Engineer: The target is a DUF309 domain-containing protein from Cyanobacteriota: MDENIGLDLGIEQFNRQDFYACHDTLEAVWLEANPMEKNFYQGILQIAVAHYHLSNHNWRGAVTLLGEGIRRLRNFRPHHRGVDIENLFQTSALLLQDLQAIAPEKLPQWLDQASKEQLAPQIKVESK

The starting antibody Fv, numbered sequentially along each chain, is: VH: QVQLVQSGAEVKKPGSSVKVSCKASGGIFDLYYYSWVRQAPGQGLEWMGSINLILETTNYAQKFQGRVTITADESTSTAYMELSSLRSEDTAVYYCARGLNYSFKHWGQGTLVTVSS VL: DIQMTQSPSSVSASVGDRVTITCRASQGIGLKVNWYQQKPGKAPKLLIYAADTLDSGVPSRFSGSGSGTDFTLTISSLQPEDFATYYCQQSYNGVTFGQGTKVEIK

In silico complex, binder last:
């Protein structure tokens, strides 16, 4: 898949909360990416998979992958390939803090409250 | 492309063990569940167990608890299933499968294991 | 273990027919059902996950529905390539497959 087309599609899928599809798209891009870019795509797709696990009430999977994805994106801040990585990094880190502050068995209740009060996660891009 | 390539067919005697490999290419090896599903001739699908590489845990079907061991080697991107104390009813095609959870999106080609005296 | 009971065990149908396969769980499992298609000599292929979500590349004539204990796979207009065996699978606690439903040419 063309790298730019794949990145744009993956972001669109993420922003629609189609996290499984986002993973598939960005993994295809990751497979053909040069070594210096692999962590960029992997970081984003791991955050997407974390949200997928969160929606399935898998607290441990979500926390683990969120932390790993955040770490992989550290060196791509503030912007990379037109993506606002600083925003994604900071919003994901805040979510991780929130998840770590709750008991895992309370996750369904926490998610129900969060969905009533918060916007869905978004990846911001530089536009023209 | 994601590929799961399994080791070749095996013929085994009752009481022995078999270890089937599943080499993954295309994909981030430790982002997934790797599962083993078998199918006896003319029969349905039977889950044996899985390894969750995100959390490094295993989950075995009750029927196979104590006879099956599922492992993975990150350095070779290979998952393994070992089944011990083989019986004739263990004759089956053994599949490995991969997914983000127990939704098995990618499957290996299958490995025929024949248990006969 | 959670038991998954499929019905029917086989169906004879013509191209263009609507085919419905049901799957019943022995306890409530929410939406944690997947559906697979398998052709002879081939590995299963994921069609639907989370009860009603089509996997990428699966034709829109396939659909899934249900929640709790009762789930349905529907093929709205059967095509020649759809003659296969279909399995439901729960993902709520470990994995259990239904016994399969063979869809055959009438």
């Amino acid at each position: 898949m063309d790298e730019n087309i794949g990145l744009d599609l993956g972001i669109e899928q993420f922003n629609r909360q189609d996290f499984y599809a986002c993973h598939d798209t960005l993994e295809a891009v990751w497979l053909e990416a040069n070594p210096m870019e692999k962590n960029f795509y992997q970081g984003i797709l791991q955050i997407a998979v974390a949200h997928y696990h969160l929606s399935n009430h898998n607290w441990r999977g979500a926390v683990t992958l969120l932390g790993e994805g955040i770490r992989r994106l550290r060196n791509f801040r503030p912007h990379h390939r037109g993506v606002d990585i600083e925003n994604l990094f900071q919003t994901s880190a805040l979510l991780l803090q929130d998840l770590q502050a709750i008991a895992p068995e309370k996750l369904p209740q926490w998610l129900d409250q969060a969905s009533k009060e918060q916007l869905a996660p978004q990846i911001k891009v530089e536009s023209k | 492309q994601v590929q799961l390539v399994q080791s070749g067919a095996e013929v085994k005697k009752p009481g022995s063990s078999v270890k089937v490999s599943c080499k993954a290419s295309g994909g981030i090896f430790d982002l997934y569940y790797y599962s083993w599903v078998r199918q006896a001739p003319g029969q349905g699908l039977e889950w044996m167990g899985s390894i969750n590489l995100i959390l490094e845990t295993t989950n075995y079907a009750q029927k196979f608890q104590g006879r099956v061991t599922i492992t993975a080697d990150e350095s070779t991107s290979t998952a393994y299933m070992e089944l011990s104390s083989l019986r004739s009813e263990d004759t089956a095609v053994y599949y490995c499968a991969r997914g983000l959870n127990y939704s098995f999106k990618h499957w290996g080609q299958g490995t025929l294991v024949t248990v006969s005296s | 273990d959670i038991q998954m009971t499929q019905s029917p065990s086989s169906v004879s149908a013509s191209v263009g027919d609507r085919v419905t396969i049901t799957c019943r769980a022995s306890q409530g499992i929410g939406l944690k059902v997947n559906w697979y298609q398998q052709k002879p000599g081939k590995a299963p292929k994921l069609l639907i996950y989370a009860a009603d979500t089509l996997d990428s590349g699966v034709p829109s004539r396939f659909s899934g529905s249900g929640s709790g204990t009762d789930f349905t796979l529907t093929i709205s207009s059967l095509q020649p390539e759809d003659f296969a065996t279909y399995y439901c699978q729960q993902s709520y606690n470990g994995v259990t497959f239904g016994q399969g439903t063979k869809v055959e040419i009438k």

Analyst: All structures and outcomes here are computed predictions, not laboratory measurements.

Engineer: With H: and L: marking the antibody's chains and target residues left unprefixed, what does H:S103V do?

Analyst: Predicted affinity increases sharply, making this the best design so far. In CDR-H3, serine grazes Y20, while valine grazes Y52. A nonpolar group may suit these aromatic neighbours, but such light contact hardly explains the gain.

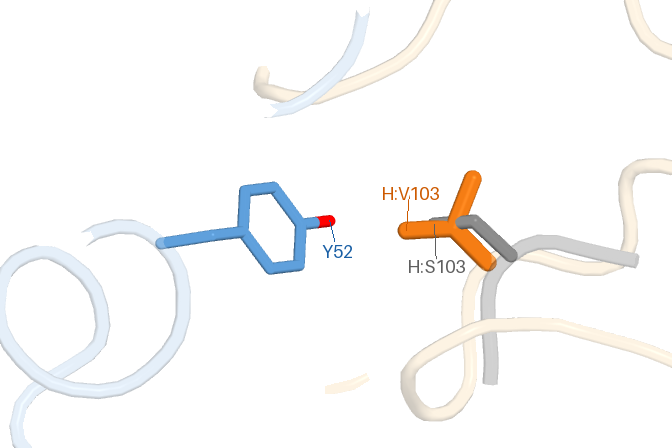
H:S103V beside Y52, with the old side chain gray, the new one orange and target residues blue. Only one of the repeated predictions is pictured each time, with dashes for its possible hydrogen bonds; the text follows the consensus of the predictions, so the two can differ.

Engineer: What about H:G27K/I28V/V103R?

Analyst: Computed binding goes down steeply, and the complex cannot be placed reliably. H:I28 in CDR-H1 normally rests against W30, Q42 and L45, its backbone hydrogen-bonding to E27. Shortening it could loosen that fit, but either added charge could also be responsible.

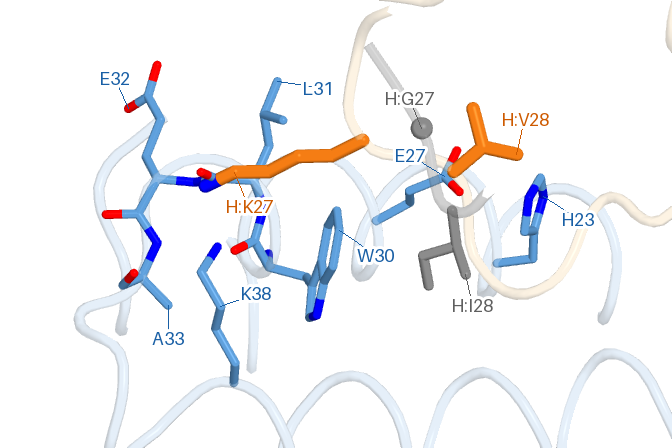
H:I28V/G27K overlaid on the earlier pose, near E27, W30 and L31.

Engineer: And H:Y33P/L100I?

Analyst: It is predicted to bind far worse, with no dependable pose. H:Y33 only brushes N58, whereas H:L100 in CDR-H3 nestles among Y20, H23, V49 and Y52. Proline might distort CDR-H1, or isoleucine's branching might fit poorly.

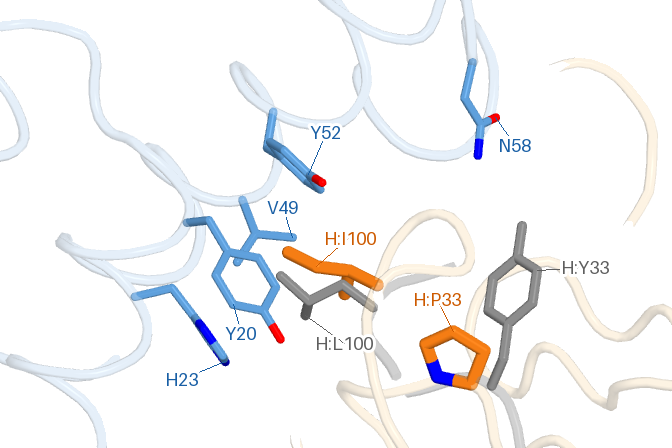
H:L100I/Y33P with Y20, H23, V49, Y52 and N58.

Engineer: How does H:G26R/I28W/L100S fare?

Analyst: The predicted effect is strongly negative, and the pose is uncertain. Arginine replaces a glycine skimming E27 and L31, tryptophan may crowd the H:I28 site, and serine offers little to the rings around H:L100. Their effects cannot be separated.

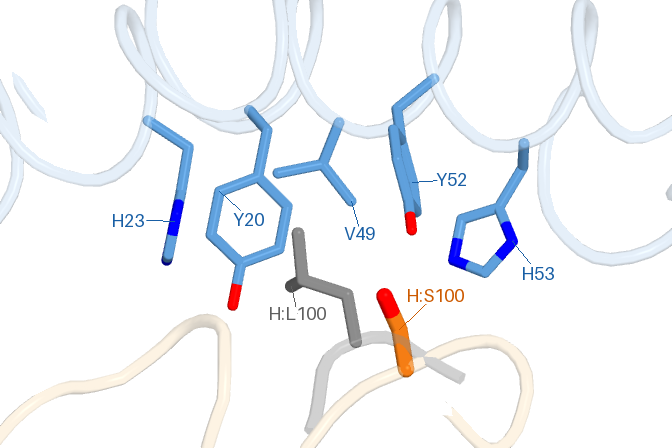
H:L100S overlaid on the earlier pose, among Y20, H23, V49, Y52 and H53.

Engineer: What happens with H:G26S/Y32G/L100R?

Analyst: Predicted affinity decreases greatly, leaving no trustworthy arrangement. Glycine removes the H:Y32 side chain that hydrogen-bonds to H23 and E27, and arginine brings charge to a largely nonpolar site. Either is a plausible cause.

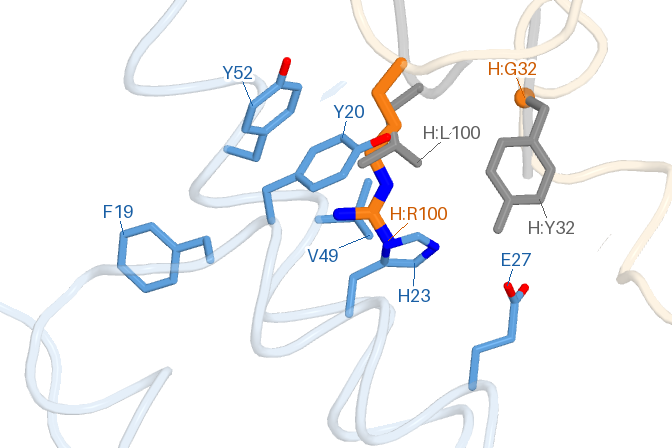
H:L100R/Y32G overlaid on the earlier pose, near Y20, H23, E27 and Y52.

Engineer: What about H:G26S/L31Y?

Analyst: This variant is far inferior by the score, and its placement is unresolved. H:L31 starts out against V49 and L65, where tyrosine may be too bulky. Alternatively, CDR-H1 may need glycine's flexibility at H:26.

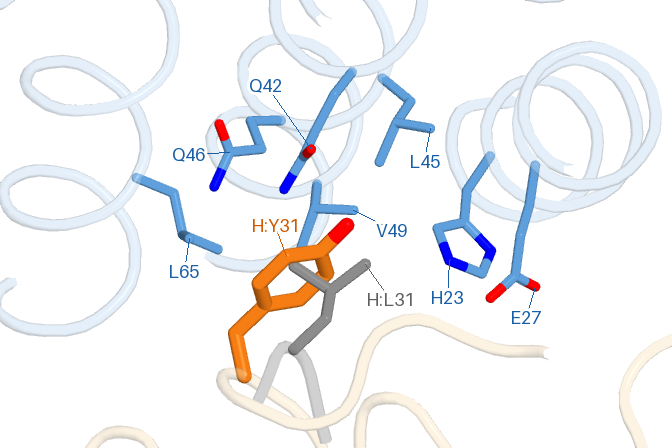
H:L31Y near L45, Q46, V49 and L65.

Engineer: And H:Y32G/I54V/V103I?

Analyst: Computed binding goes down a long way. H:G32 gives up the hold on H23 and E27, and H:V54 in CDR-H2 keeps L65 but loses H53 and T64. H:I103 meets Y20 and Y52, and the light chain gains hydrogen bonds to N56 and D18, apparently without compensating.

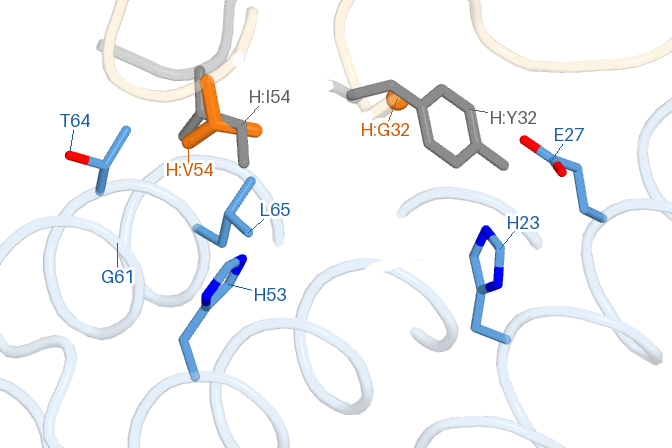
H:I54V/Y32G with H23, E27, H53, T64 and L65.

Engineer: What does H:G26S/I28L/Y33K give?

Analyst: A strongly negative predicted effect, with no reliable structure. Leucine keeps H:28 hydrophobic, while lysine adds charge near N58. Every variant replacing H:G26 has fared badly, which suggests that glycine matters, though it is never swapped alone.

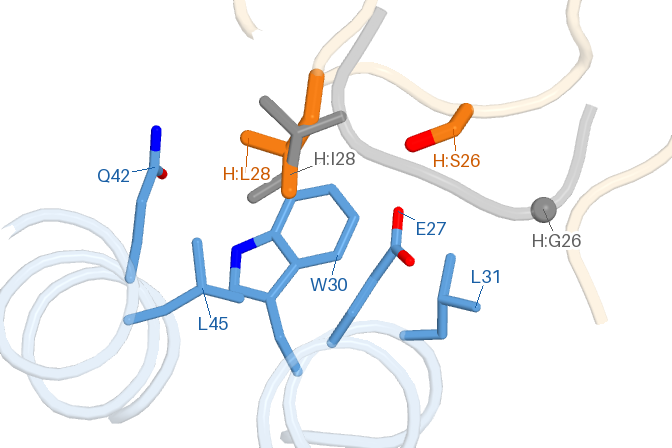
H:I28L/G26S beside E27, W30, L31, Q42 and L45.

Engineer: What about H:L100G alone?

Analyst: Predicted affinity decreases sharply, and the pose becomes uncertain. Glycine has no side chain to fill the space among Y20, H23, V49 and Y52, and it loosens the backbone. This isolated swap points to leucine as an anchor. The H:S103V design remains the best so far.

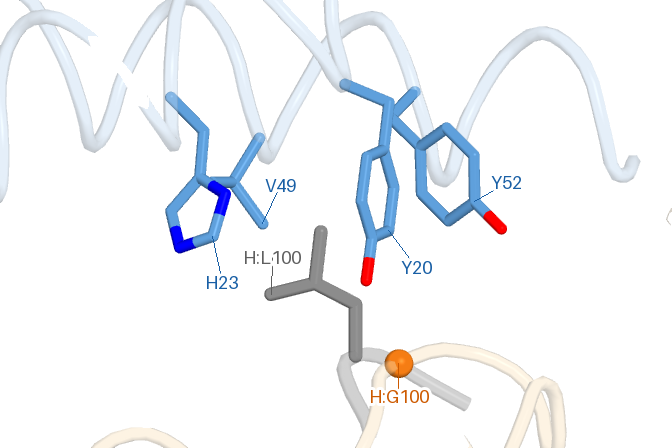
H:L100G overlaid on the earlier pose, among Y20, H23, V49 and Y52.

Engineer: How does H:T57E/N101M compare?

Analyst: It is predicted to bind better and becomes the best design so far. H:T57 has no lasting contact, but glutamate forms a salt bridge with R60. Methionine trades H:N101's hydrogen bond to Y52 for a broader fit along Y52, H53 and N56. The light chain also gains hydrogen bonds to N56 and D18, while H:L31 leaves L65. Either swap could supply the benefit.

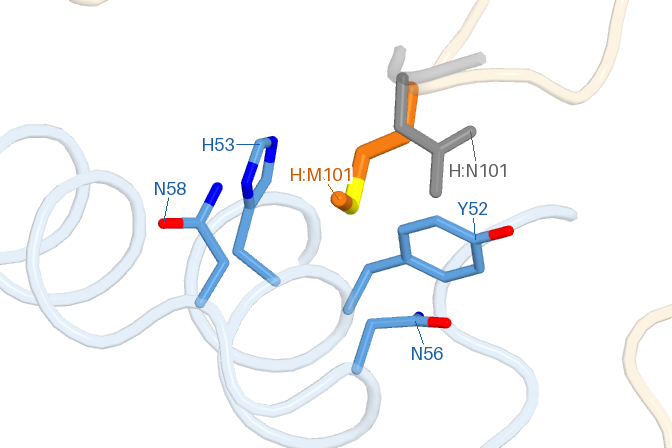
H:N101M with Y52, H53, N56 and N58.

Engineer: And H:I28L/D30R/L31I?

Analyst: Computed binding goes up, and these swaps carry forward. H:L28 preserves isoleucine's contacts. H:R30 forms a salt bridge with E68, where aspartate made no stable contact and would tend to be repelled. H:I31 keeps leucine's current contact with Q46 and recovers L65, and H:K105 pairs with D24. The new charge pairs and hydrophobic contact may all contribute.

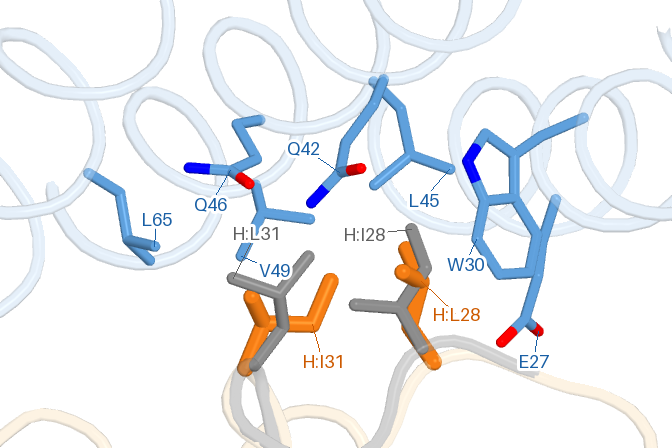
H:I28L/L31I near W30, Q42, L45, Q46 and L65.

Engineer: What happens with H:I31A/L100P?

Analyst: It is predicted to bind much worse, without a credible pose. Alanine probably falls short of Q46 and L65, while proline replaces the anchoring leucine and constrains CDR-H3.

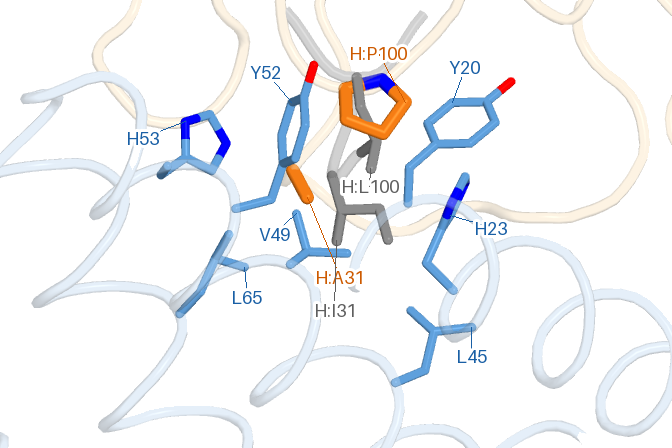
H:L100P/I31A near Y20, H23, V49, Y52 and L65.

Engineer: What about H:M101F?

Analyst: Predicted affinity decreases. Methionine by now reaches Y52, H53, N56 and N58, and phenylalanine retains only Y52 and N56. A flexible chain seems to follow this surface better than a rigid ring, even though H:E56 gains a salt bridge with R60.

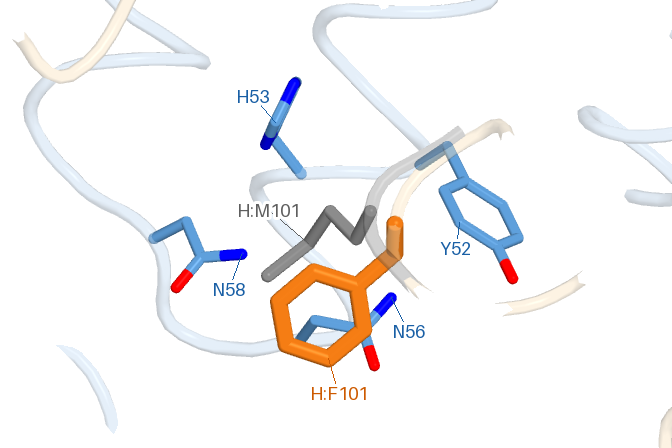
H:M101F beside Y52, H53, N56 and N58.

Engineer: And H:Y32I?

Analyst: Computed binding is essentially unchanged, so the tyrosine stays. Isoleucine still leans on H23 but loses the hydrogen bonds to H23 and E27. H:K105 leaves D24, while H:L55 gains a backbone hydrogen bond to R60 and contact with T64. Tyrosine's hydrogen bonds look dispensable, or at least replaceable.

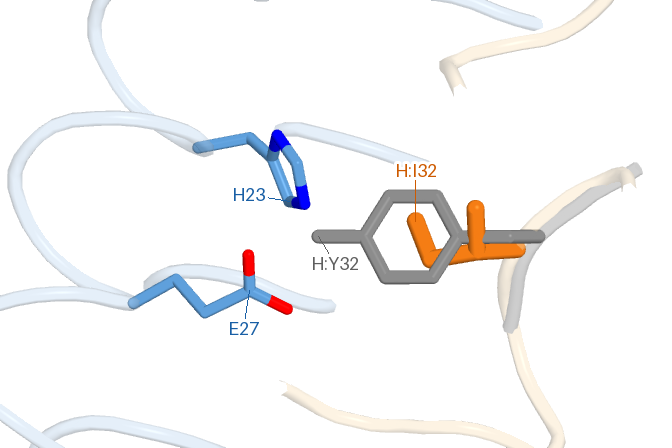
H:Y32I next to H23 and E27.

Engineer: How does H:I31Y/I54Y/L100I fare?

Analyst: It is inferior by the score. Both tyrosines hydrogen-bond to E68, and H:Y31 also to R72, but H:31 leaves Q46 and L65, H:L28 leaves L45, and H:R30 loses its salt bridge. The new polar contacts may not repay those losses. H:I100 keeps leucine's neighbours, which casts more suspicion on proline in H:Y33P/L100I.

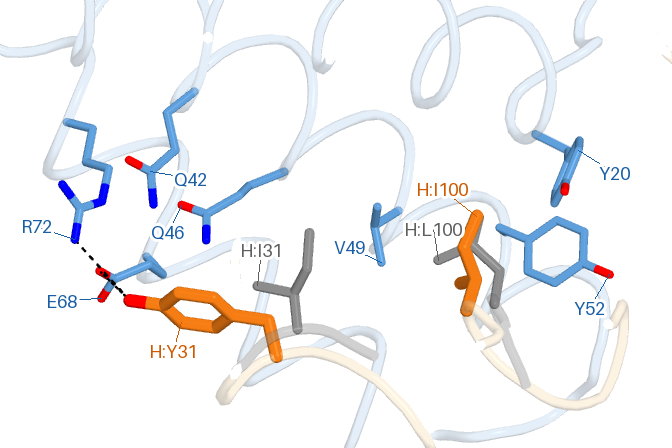
H:L100I/I31Y with Y20, V49, Y52, E68 and R72.

Engineer: What does H:L55R/E57D with L:Y49T do?

Analyst: The predicted effect is negative. H:R55 still touches R60 but sets one positive charge against another. H:D57, shorter than glutamate, loses the R60 salt bridge. In the light-chain framework, threonine gives up tyrosine's hydrogen bond to D18 and contact with Y20. Each could be costly.

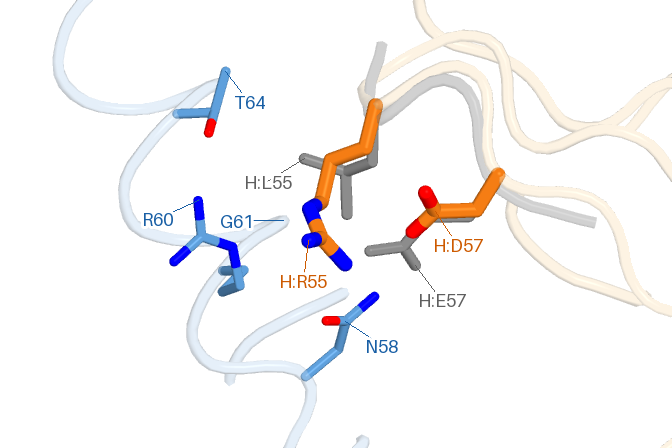
H:L55R/E57D near N58, R60, G61 and T64.

Engineer: And H:Y32H/Y33D/K105G?

Analyst: Predicted affinity increases, and the swaps are kept. H:H32 retains the hydrogen bond and contact with H23 but releases E27. H:D33 drops tyrosine's faint contacts with H53 and N58, and H:G105 gives up the D24 salt bridge. Meanwhile H:L55 shifts from R60 to H53, and H:E56 pairs with R60. The loops may settle better, but the contacts do not clearly explain the gain.

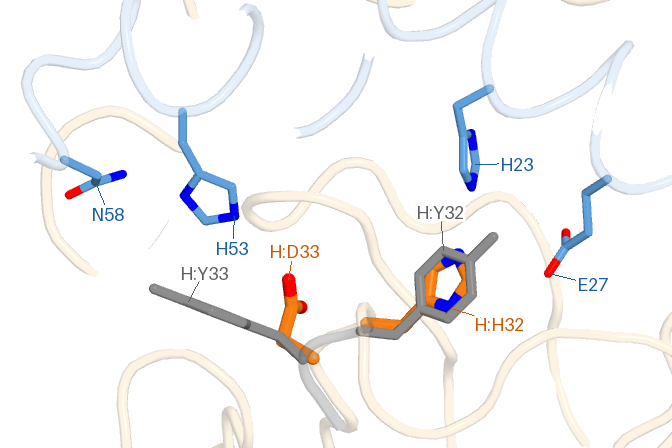
H:Y32H/Y33D with H23, E27, H53 and N58.

Engineer: Which design is best overall?

Analyst: That last variant, with a confidently modelled interface and far better predicted binding than the start. It carries H:I28L/D30R/L31I/Y32H/Y33D/T57E/N101M/S103V/K105G: VH: QVQLVQSGAEVKKPGSSVKVSCKASGGLFRIHDYSWVRQAPGQGLEWMGSINLILEETNYAQKFQGRVTITADESTSTAYMELSSLRSEDTAVYYCARGLMYVFGHWGQGTLVTVSS VL: DIQMTQSPSSVSASVGDRVTITCRASQGIGLKVNWYQQKPGKAPKLLIYAADTLDSGVPSRFSGSGSGTDFTLTISSLQPEDFATYYCQQSYNGVTFGQGTKVEIK

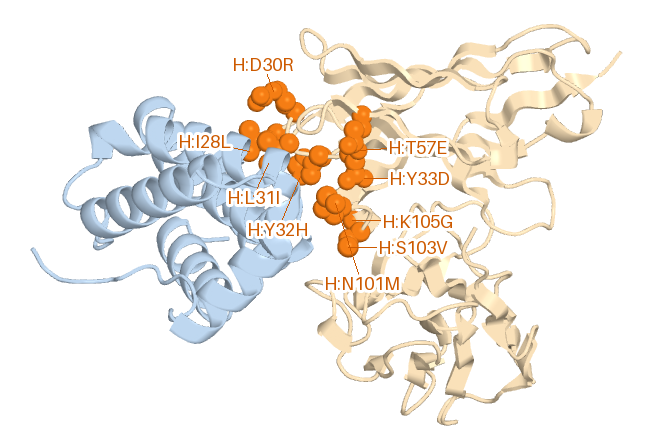
The final complex, with the target pale blue, the binder pale orange and side chains changed from the start as orange spheres.

Engineer: What does this target want from a binder?

Analyst: The predictions favor hydrophobic side chains fitted to its helices: leucine at H:100 among Y20, H23, V49 and Y52, leucine or isoleucine at H:28 against W30, Q42 and L45, and isoleucine at H:54 on T64 and L65. Flexible methionine suits H:101 along Y52 and H53, and valine suits H:103 beside Y20. H:32 appears to need a side chain touching H23, whether histidine, tyrosine or isoleucine.

Around these, the favored designs pair opposite charges: H:R98 with E27, H:R30 with E68, and a CDR-H2 glutamate, finally H:E56, with R60. L:Y49 and L:K32 add hydrogen bonds to D18 and N56.

The predictions argue against stripping the side chain from H:100 or putting phenylalanine at H:101. Less certainly, since these swaps come in groups, they discourage replacing H:G26, tyrosine at H:31, glycine at H:32, proline at H:33 or H:100, and positive charge facing R60.